The target is a bacterial molybdopterin synthase: MTAMSSVAPVESDTWLGLTEEPLPVEEALRWAGRPDCGAVVLFSGNARDHAEGRTDVTGLVYEAYEEQAEPRLLRVADEARRRWPAVARLALLHRVGSVPIGEAAVVIVASSAHRGEAFSAGRFCIDAVKATVPIWKLETWDGGEHWGTDAQHLVDLDDLEWPPESTGSGSDDVSGGQA

The starting design is a 69-residue minibinder: MTKEEKELVKEMVKEMIEYIKENNIPDDGWFAVFNEFLEQLEGVPSEVVKEIMKEYFKELDEMIKEEKQ

The predicted pose of the binder on its target:
């Protein structure tokens, strides 16, 4: 699952992954660019030295249930493409293990011909990743540690209309048709 | 882990699974359910919380396999 996340795919417009290595932010931005795309949107969720109730956070460690994390990243990407069919490239990358303060823990990149769909897909992807993908953070400071709770709740799934009303059962999905 | 910590793992996983079943939570919401219970884990060692996660998702994977029969 995580072995290829630091390397952009050659034959896919969707780049998913988990990695313990620094996220390839500049490569993802360049990868998303195409001659037919006038817009690229990048969101970087960086490790902060603040958490709810604390101002002395010295590190974050992210843990993932890896067997489910990449399939769920794929679900997010697939739904973004269903909602905004004109999206060209999507990168959904999350770092696991220790993330230094100031470094990216999650990177979302979306490209499209025009900015509206790139912004919409990018915002949806980060919100959906936080709401549905099994990745948690452990915050550390001098003398202690605590699992972080900036994670989403069930009400956030409703706000995203997740799952969509017609998920998986529609015959409109040519490639997803049940064989 | 201590005996008390092993019992906490079992109890927390049981409670989360019961919540999922009682409320018919689809698999897209299982992560959010864990996050709802995380507040009850204040003061619990991080390795115990990690074991709760591991066992929780193991149980959910078994539920998926049972439905596919």
């Amino acid at each position: 699952m995580t072995a290829m996340s630091s390397v952009a795919p050659v034959e896919s417009d969707t780049w998913l992954g988990l990695t313990e290595e620094p996220l390839p932010v500049e490569e993802a931005l360049r990868w998303a660019g195409r001659p037919d795309c006038g817009a690229v949107v990048l969101f970087s969720g960086n490790a902060r030295d603040h958490a709810e109730g604390r101002t002395d956070v010295t590190g974050l460690v992210y843990e993932a249930y890896e067997e489910q994390a990449e399939p769920r990243l794929l679900r997010v990407a697939d739904e973004a493409r269903r909602r905004w069919p004109a999206v060209a490239r999507l990168a959904l990358l999350h770092r696991v293990g220790s993330v230094p303060i100031g470094e990216a823990a999650v990177v979302i990149v979306a490209s499209s011909a025009h900015r509206g769909e790139a912004f919409s897909a990018g915002r949806f992807c980060i919100d959906a990743v936080k709401a549905t993908v099994p990745i948690w953070k452990l915050e550390t400071w001098d003398g202690g540690e605590h699992w972080g709770t900036d994670a989403q709740h069930l009400v956030d799934l409703d706000d995203l209309e997740w799952p969509p009303e017609s998920t998986g059962s529609g015959s409109d999905d040519v490639s997803g048709g049940q064989a | 882990m201590t005996k008390e910590e092993k019992e906490l793992v079992k109890e927390m996983v049981k409670e989360m699974i019961e919540y999922i079943k009682e409320n018919n939570i689809p698999d897209d919401g299982w992560f959010a359910v864990f996050n709802e219970f995380l507040e009850q884990l204040e003061g619990v060692p991080s390795e115990v919380v990690k074991e709760i996660m591991k066992e929780y998702f193991k149980e959910l994977d078994e539920m998926i396999k049972e439905e596919k029969q």

The target's site combines strands carrying E63, W136 and W147, loops carrying Y65 and P134, and helices carrying R72, R75 and L154. The binder meets it mainly with helices 2 and 3. Every structure and outcome here is computed, not measured. Each variant changes the incumbent, the best binder so far.

## Variant 1

Is the D27N, F31V, V49L variant likely to gain or lose affinity?

Result: It likely loses affinity, and cannot be placed reliably. On helix 2, N27 lacks the charge that pairs D27 with target R75, and valine is probably too small to span target A131 through W136 as F31 does.

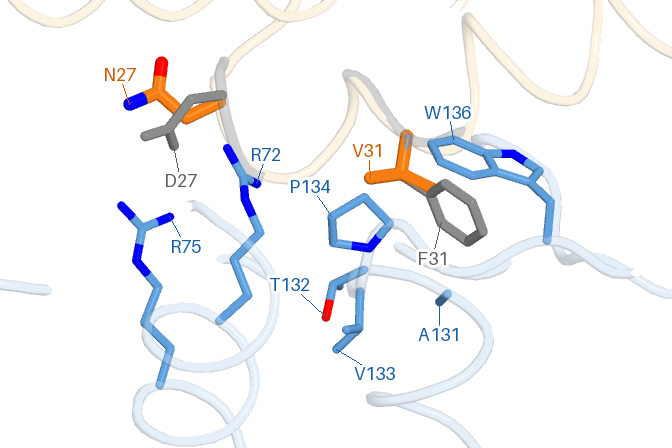
F31V and D27N overlaid on the incumbent's pose near target R75 and P134, with old side chains gray, new ones orange and target residues blue. These views use one predicted model apiece and draw its polar contacts as dashes; some don't hold up in repeat predictions, and the text doesn't count them.

## Variant 2

Can you tell whether Y19M, K50A and F57V together lose or gain affinity?

Result: Predicted affinity falls sharply, leaving no trustworthy pose. Helix 3 gives up K50's salt bridge to target E63 and the F57 ring that lies against target Y65, P134 and W136. Either loss could matter.

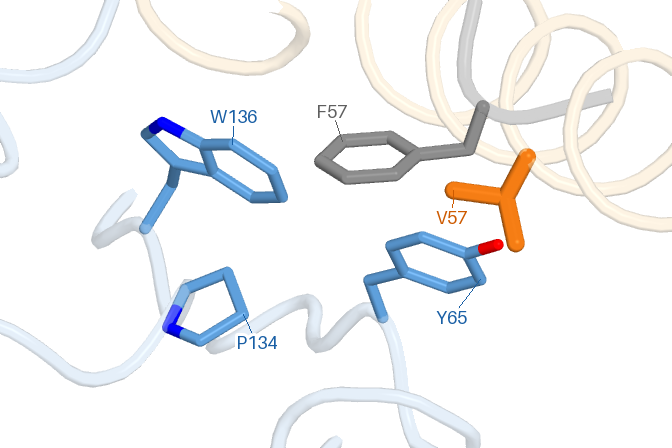
F57V beside target Y65, P134 and W136.

## Variant 3

Would V33E with L38V hurt the binder's grip?

Result: Yes, predicted binding weakens, and the pose is uncertain. On helix 2, V33 touches target L154, an unpromising neighbor for a charge, while shortening L38 may pull it away from target T149.

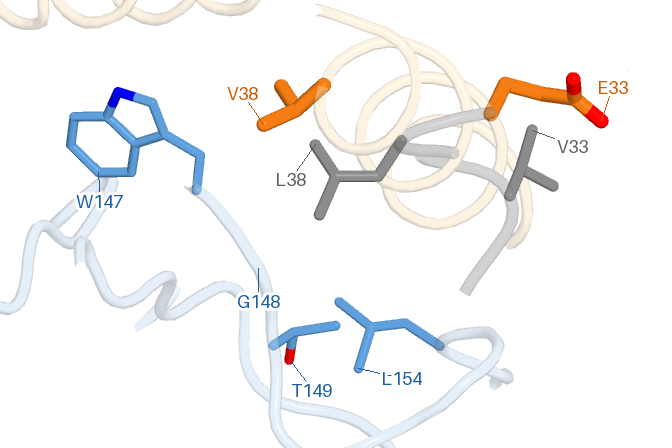
L38V and V33E near target T149 and L154.

## Variant 4

Does the A32L, F57H, D61Y variant bind more tightly than the incumbent?

Result: No, modelled binding is weaker, with no dependable placement. Leucine may crowd target H153 and L154, where A32 fits. Histidine makes position 57 more polar, and tyrosine may disrupt D61's hydrogen bonds to target Y65 and Q68.

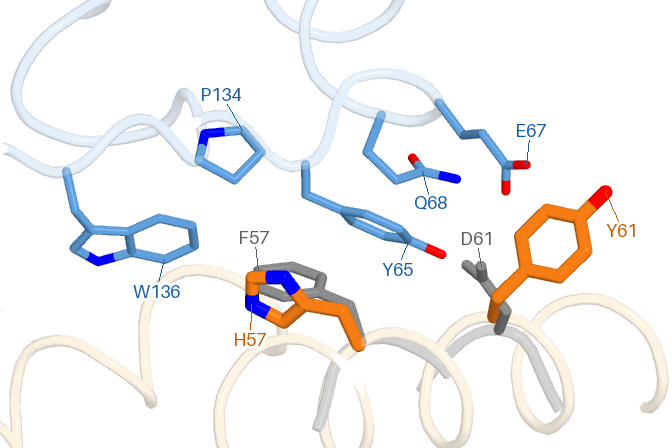
D61Y and F57H overlaid on the incumbent's pose near target Y65 and Q68.

## Variant 5

Should we expect W30E, S46F and F57L to raise or lower affinity?

Result: Expect lower affinity, with the pose unresolved. Binder W30 only grazes the target, but S46, on helix 3, hydrogen-bonds to target E145. Phenylalanine cannot make that side-chain bond and may be too bulky there.

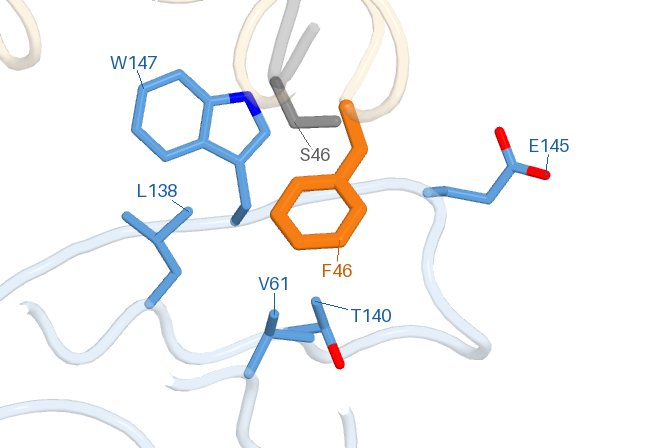
S46F near target L138, E145 and W147.

## Variant 6

Does the N35M, F57K, D61K variant lose or gain affinity?

Result: Neither is predicted, although the binder sits differently. M35 replaces hydrogen bonds to target W136 and Q152 with packing. K57 forms salt bridges with target E63 and E66, and K61 removes a like-charge pairing with target E67. These gains may offset the lost ring; the incumbent stays.

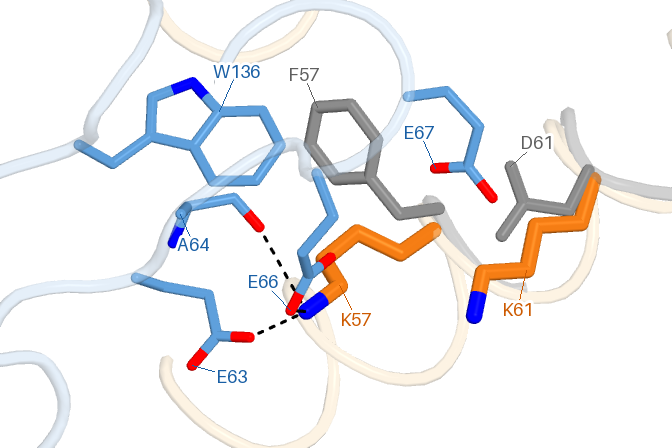
F57K and D61K near target E63, E66 and E67, with the old binder overlaid on the new pose.

## Variant 7

Would D28L, F34N and S46M loosen the binder's hold?

Result: Yes, the model predicts weaker binding and settles on no pose. Leucine cannot reproduce D28's salt bridge to target R75 or its hydrogen bond to target W162. The variant also removes the F34 ring from target W136, and S46's hydroxyl.

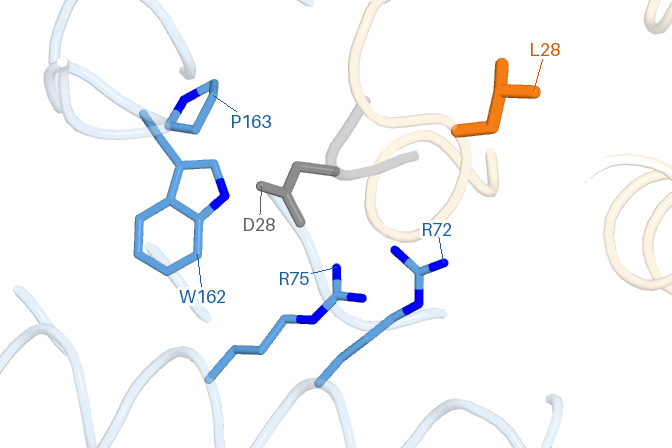
D28L overlaid on the incumbent's pose near target R75 and W162.

## Variant 8

Does the D27E, V49F, F57E variant bind more tightly?

Result: No, predicted binding is far weaker, and placement is unreliable. E27 keeps its charge, but F49 adds bulk against target W147, and E57 brings an acid near the target's own E63 and E66, plausibly repelling them.

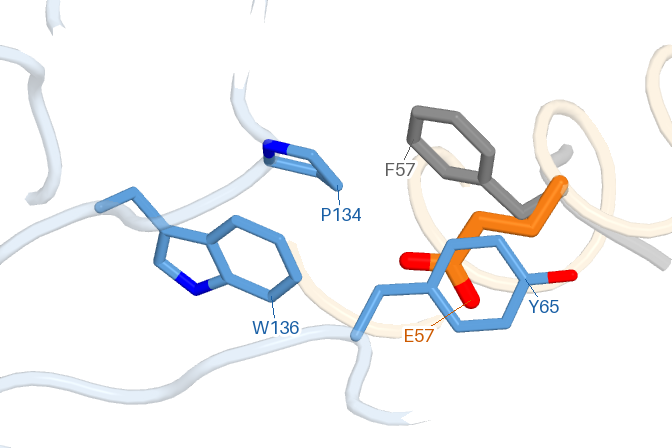
F57E beside target Y65, P134 and W136.

## Variant 9

Are the loop changes I25K and E42R likely to gain or lose affinity?

Result: They likely lose a great deal, with no clear pose. Lysine replaces I25's hydrophobic contact with target L154, while E42 only brushes target H146. Such sparse contacts hardly explain so large a drop.

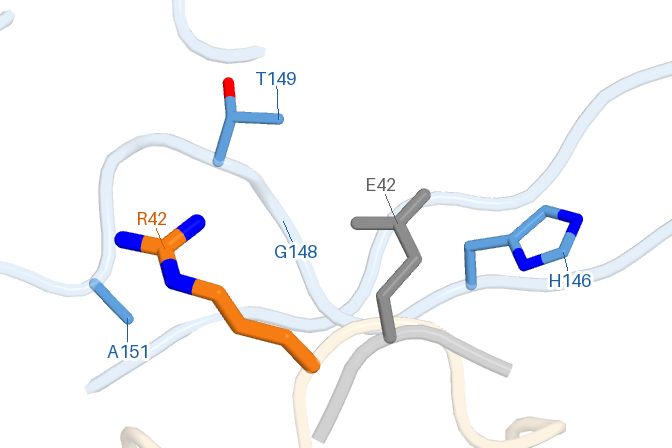
E42R near target H146 and G148.

## Variant 10

Can you say whether F31L, K50R and F57W lose or gain affinity?

Result: Predicted affinity rises, and this variant becomes the incumbent. In a shifted pose, W57 covers target E63, A64, Y65 and W136 and makes a backbone hydrogen bond to Y65. R50 keeps the bridge to target E63 and also reaches W147, while L31 moves to target Y65, P134 and L154. The larger ring may help, but no change is tested alone.

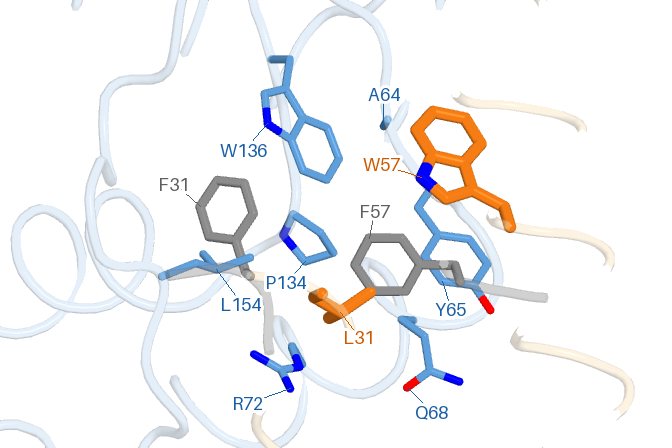
F31L and F57W among target Y65, P134, W136 and L154.

## Variant 11

Would N35R with E39D hurt the binder's grip?

Result: Yes, predicted binding weakens greatly, and no pose is convincing. Binder E39 has no lasting contact, whereas N35 hydrogen-bonds to target W136. A long, charged arginine may fit poorly in the middle of the interface.

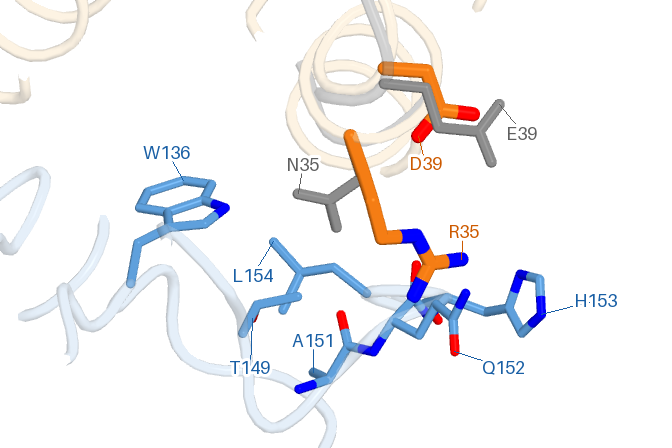
N35R and E39D overlaid on the incumbent's pose near target W136 and H153.

## Variant 12

Does the N35S, I64Q variant bind more tightly than the incumbent?

Result: Yes, modelled binding is tighter, and both changes carry forward. S35 hydrogen-bonds to target T149 instead of W136. On helix 3, Q64 turns a glancing contact into a hydrogen bond with target Q68. The pose shifts, restoring D27's bonds to target R72 and R75.

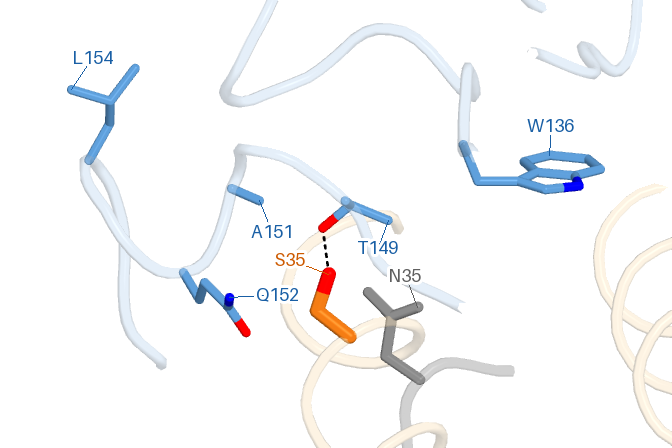
N35S near target W136 and T149.

## Variant 13

Is the D28E, M53Q, D61F variant likely to gain or lose affinity?

Result: A large loss is likely, in a different pose. E28 loses D28's contacts with target R75 and W162, and polar Q53 leaves target W136 and W147, where M53 nestles, for L138. F61 packs broadly from target Y65 to L154, apparently without compensating.

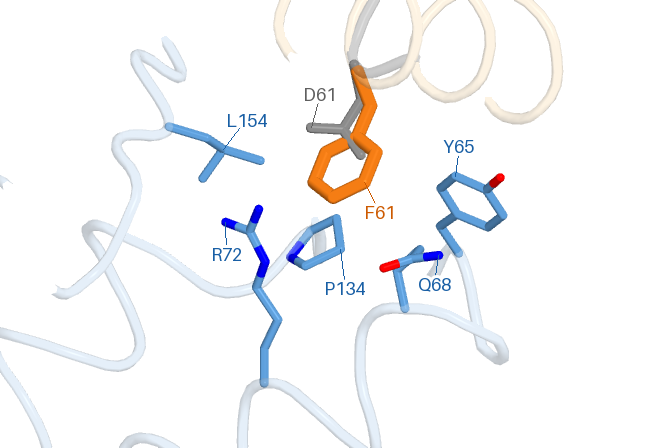
D61F near target Y65, Q68 and R72, with the old binder overlaid on the new pose.

## Variant 14

Do D28T and L38I lose or gain affinity?

Result: Predicted affinity drops steeply as the pose shifts. Uncharged T28 gives up target R75 and W162 and scarcely reaches L154 and D156. I38 keeps target W147 but loses G148, perhaps because isoleucine branches closer to the backbone.

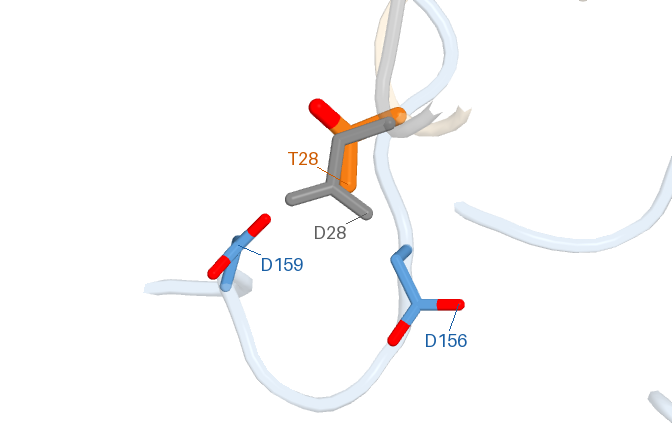
D28T near target D156 and D159, with the old binder overlaid on the new pose.

## Variant 15

Would V33P with F34K weaken the binder's hold?

Result: Yes, the expected loss is large, with no credible pose. V33 has no stable contact now, but proline may break helix 2. Lysine also replaces the F34 ring that rests on target W136 and T149.

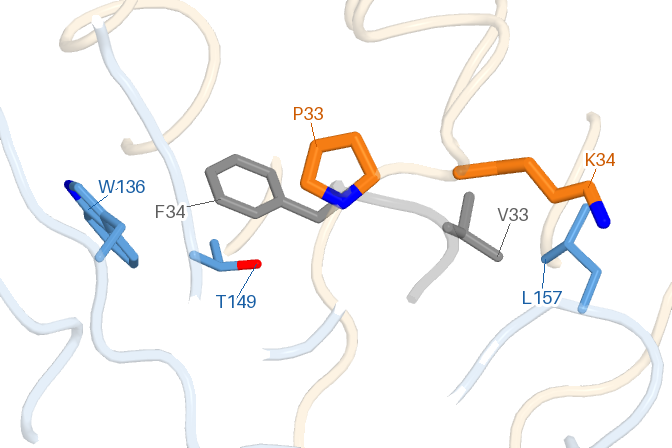
F34K and V33P overlaid on the incumbent's pose near target W136 and T149.

## Variant 16

Does the W30Y, W57L variant bind more tightly?

Result: No, computed binding is much weaker, and the pose is in doubt. Binder W30 is marginal to the interface, while W57 spans target Y65, Q68, P134 and W136. Leucine probably cannot cover that surface.

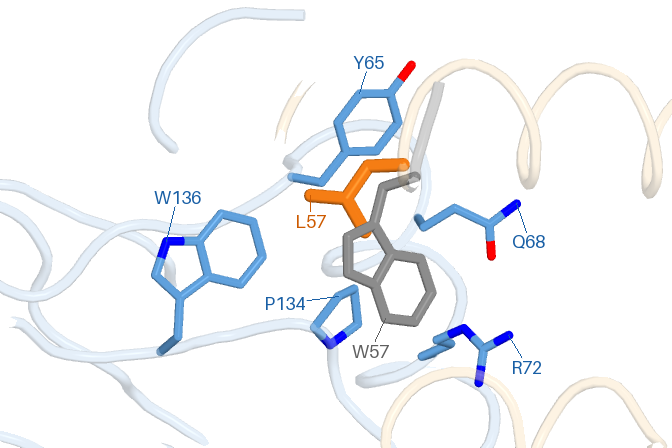
W57L overlaid on the incumbent's pose near target Y65, P134 and W136.

## Variant 17

Should D27I, W30L and R50H raise or lower affinity?

Result: Expect much lower affinity and a different pose. I27 loses D27's bonds to target R72 and R75, and L30 makes no lasting contact. H50 packs against target W136 and W147, but trades the E63 salt bridge for a hydrogen bond. Losing both charge pairs may be costly.

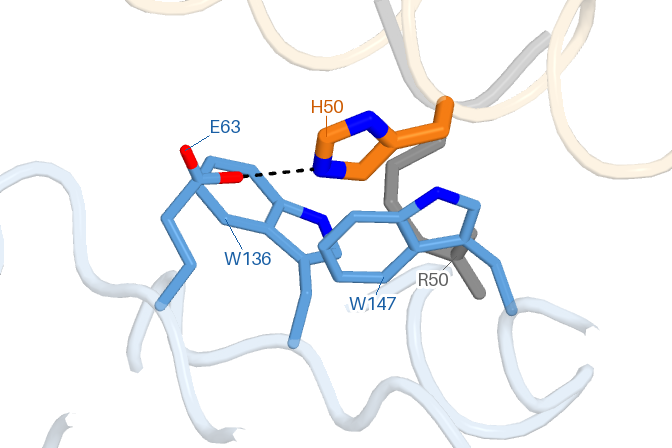
R50H near target E63, W136 and W147, with the old binder overlaid on the new pose.

## Variant 18

Does the E11Y, L31F, R50K variant lose or gain affinity?

Result: It is predicted to gain, and becomes the incumbent. The restored F31 spreads across target T132 through W136 and T149, a broader patch than L31 covers. K50 touches target E63 without a salt bridge, and Y11, on helix 1, has no stable contact. As the pose shifts, binder V44 gains a backbone hydrogen bond to target W147. F31 is a plausible, unproven contributor.

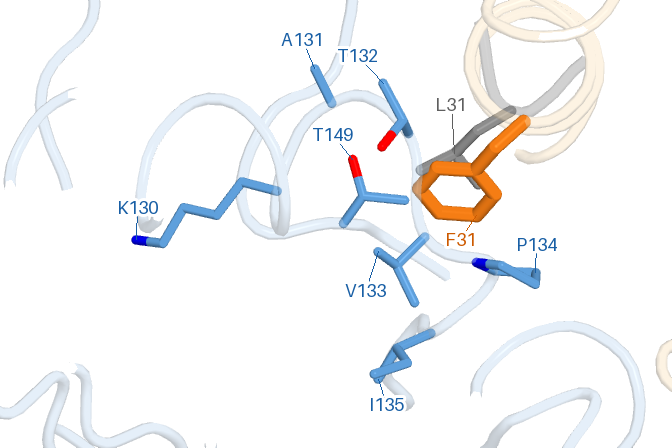
L31F beside target T132, V133, P134 and I135.

## What the predictions favor

The best design overall comes from variant 18: MTKEEKELVKYMVKEMIEYIKENNIPDDGWFAVFSEFLEQLEGVPSEVVKEIMKEYWKELDEMQKEEKQ

It carries E11Y, N35S, F57W and I64Q, and is predicted to bind far better than the start, with a confidently modelled interface.

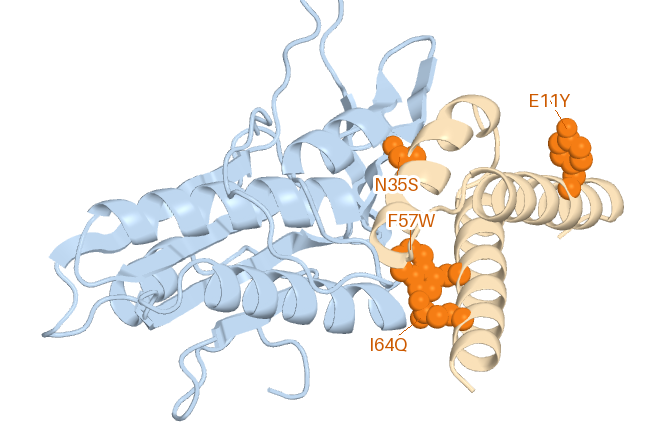
The final complex, with the target pale blue, the binder pale orange and side chains that differ from the start as orange spheres.

Because changes always come in groups, these preferences are inferences. The predictions favor a hydrophobic center: binder F31 along target T132 through W136, F34 on target W136, L38, V49 and M53 around the target's tryptophans, and W57 against target Y65 and P134.

Around that center, they favor aspartate at binder position 27 for target R75, aspartate at 28 beside target W162, small hydrogen-bonding serines at 35 and 46, and lysine or arginine at 50 facing target E63.

They disfavor replacing either aspartate, even with glutamate, as well as bulk at 32 or 46, arginine at 35 and proline within helix 2. Every variant with a side chain smaller than phenylalanine at 57 loses predicted affinity, except the lysine variant, which only breaks even in another pose.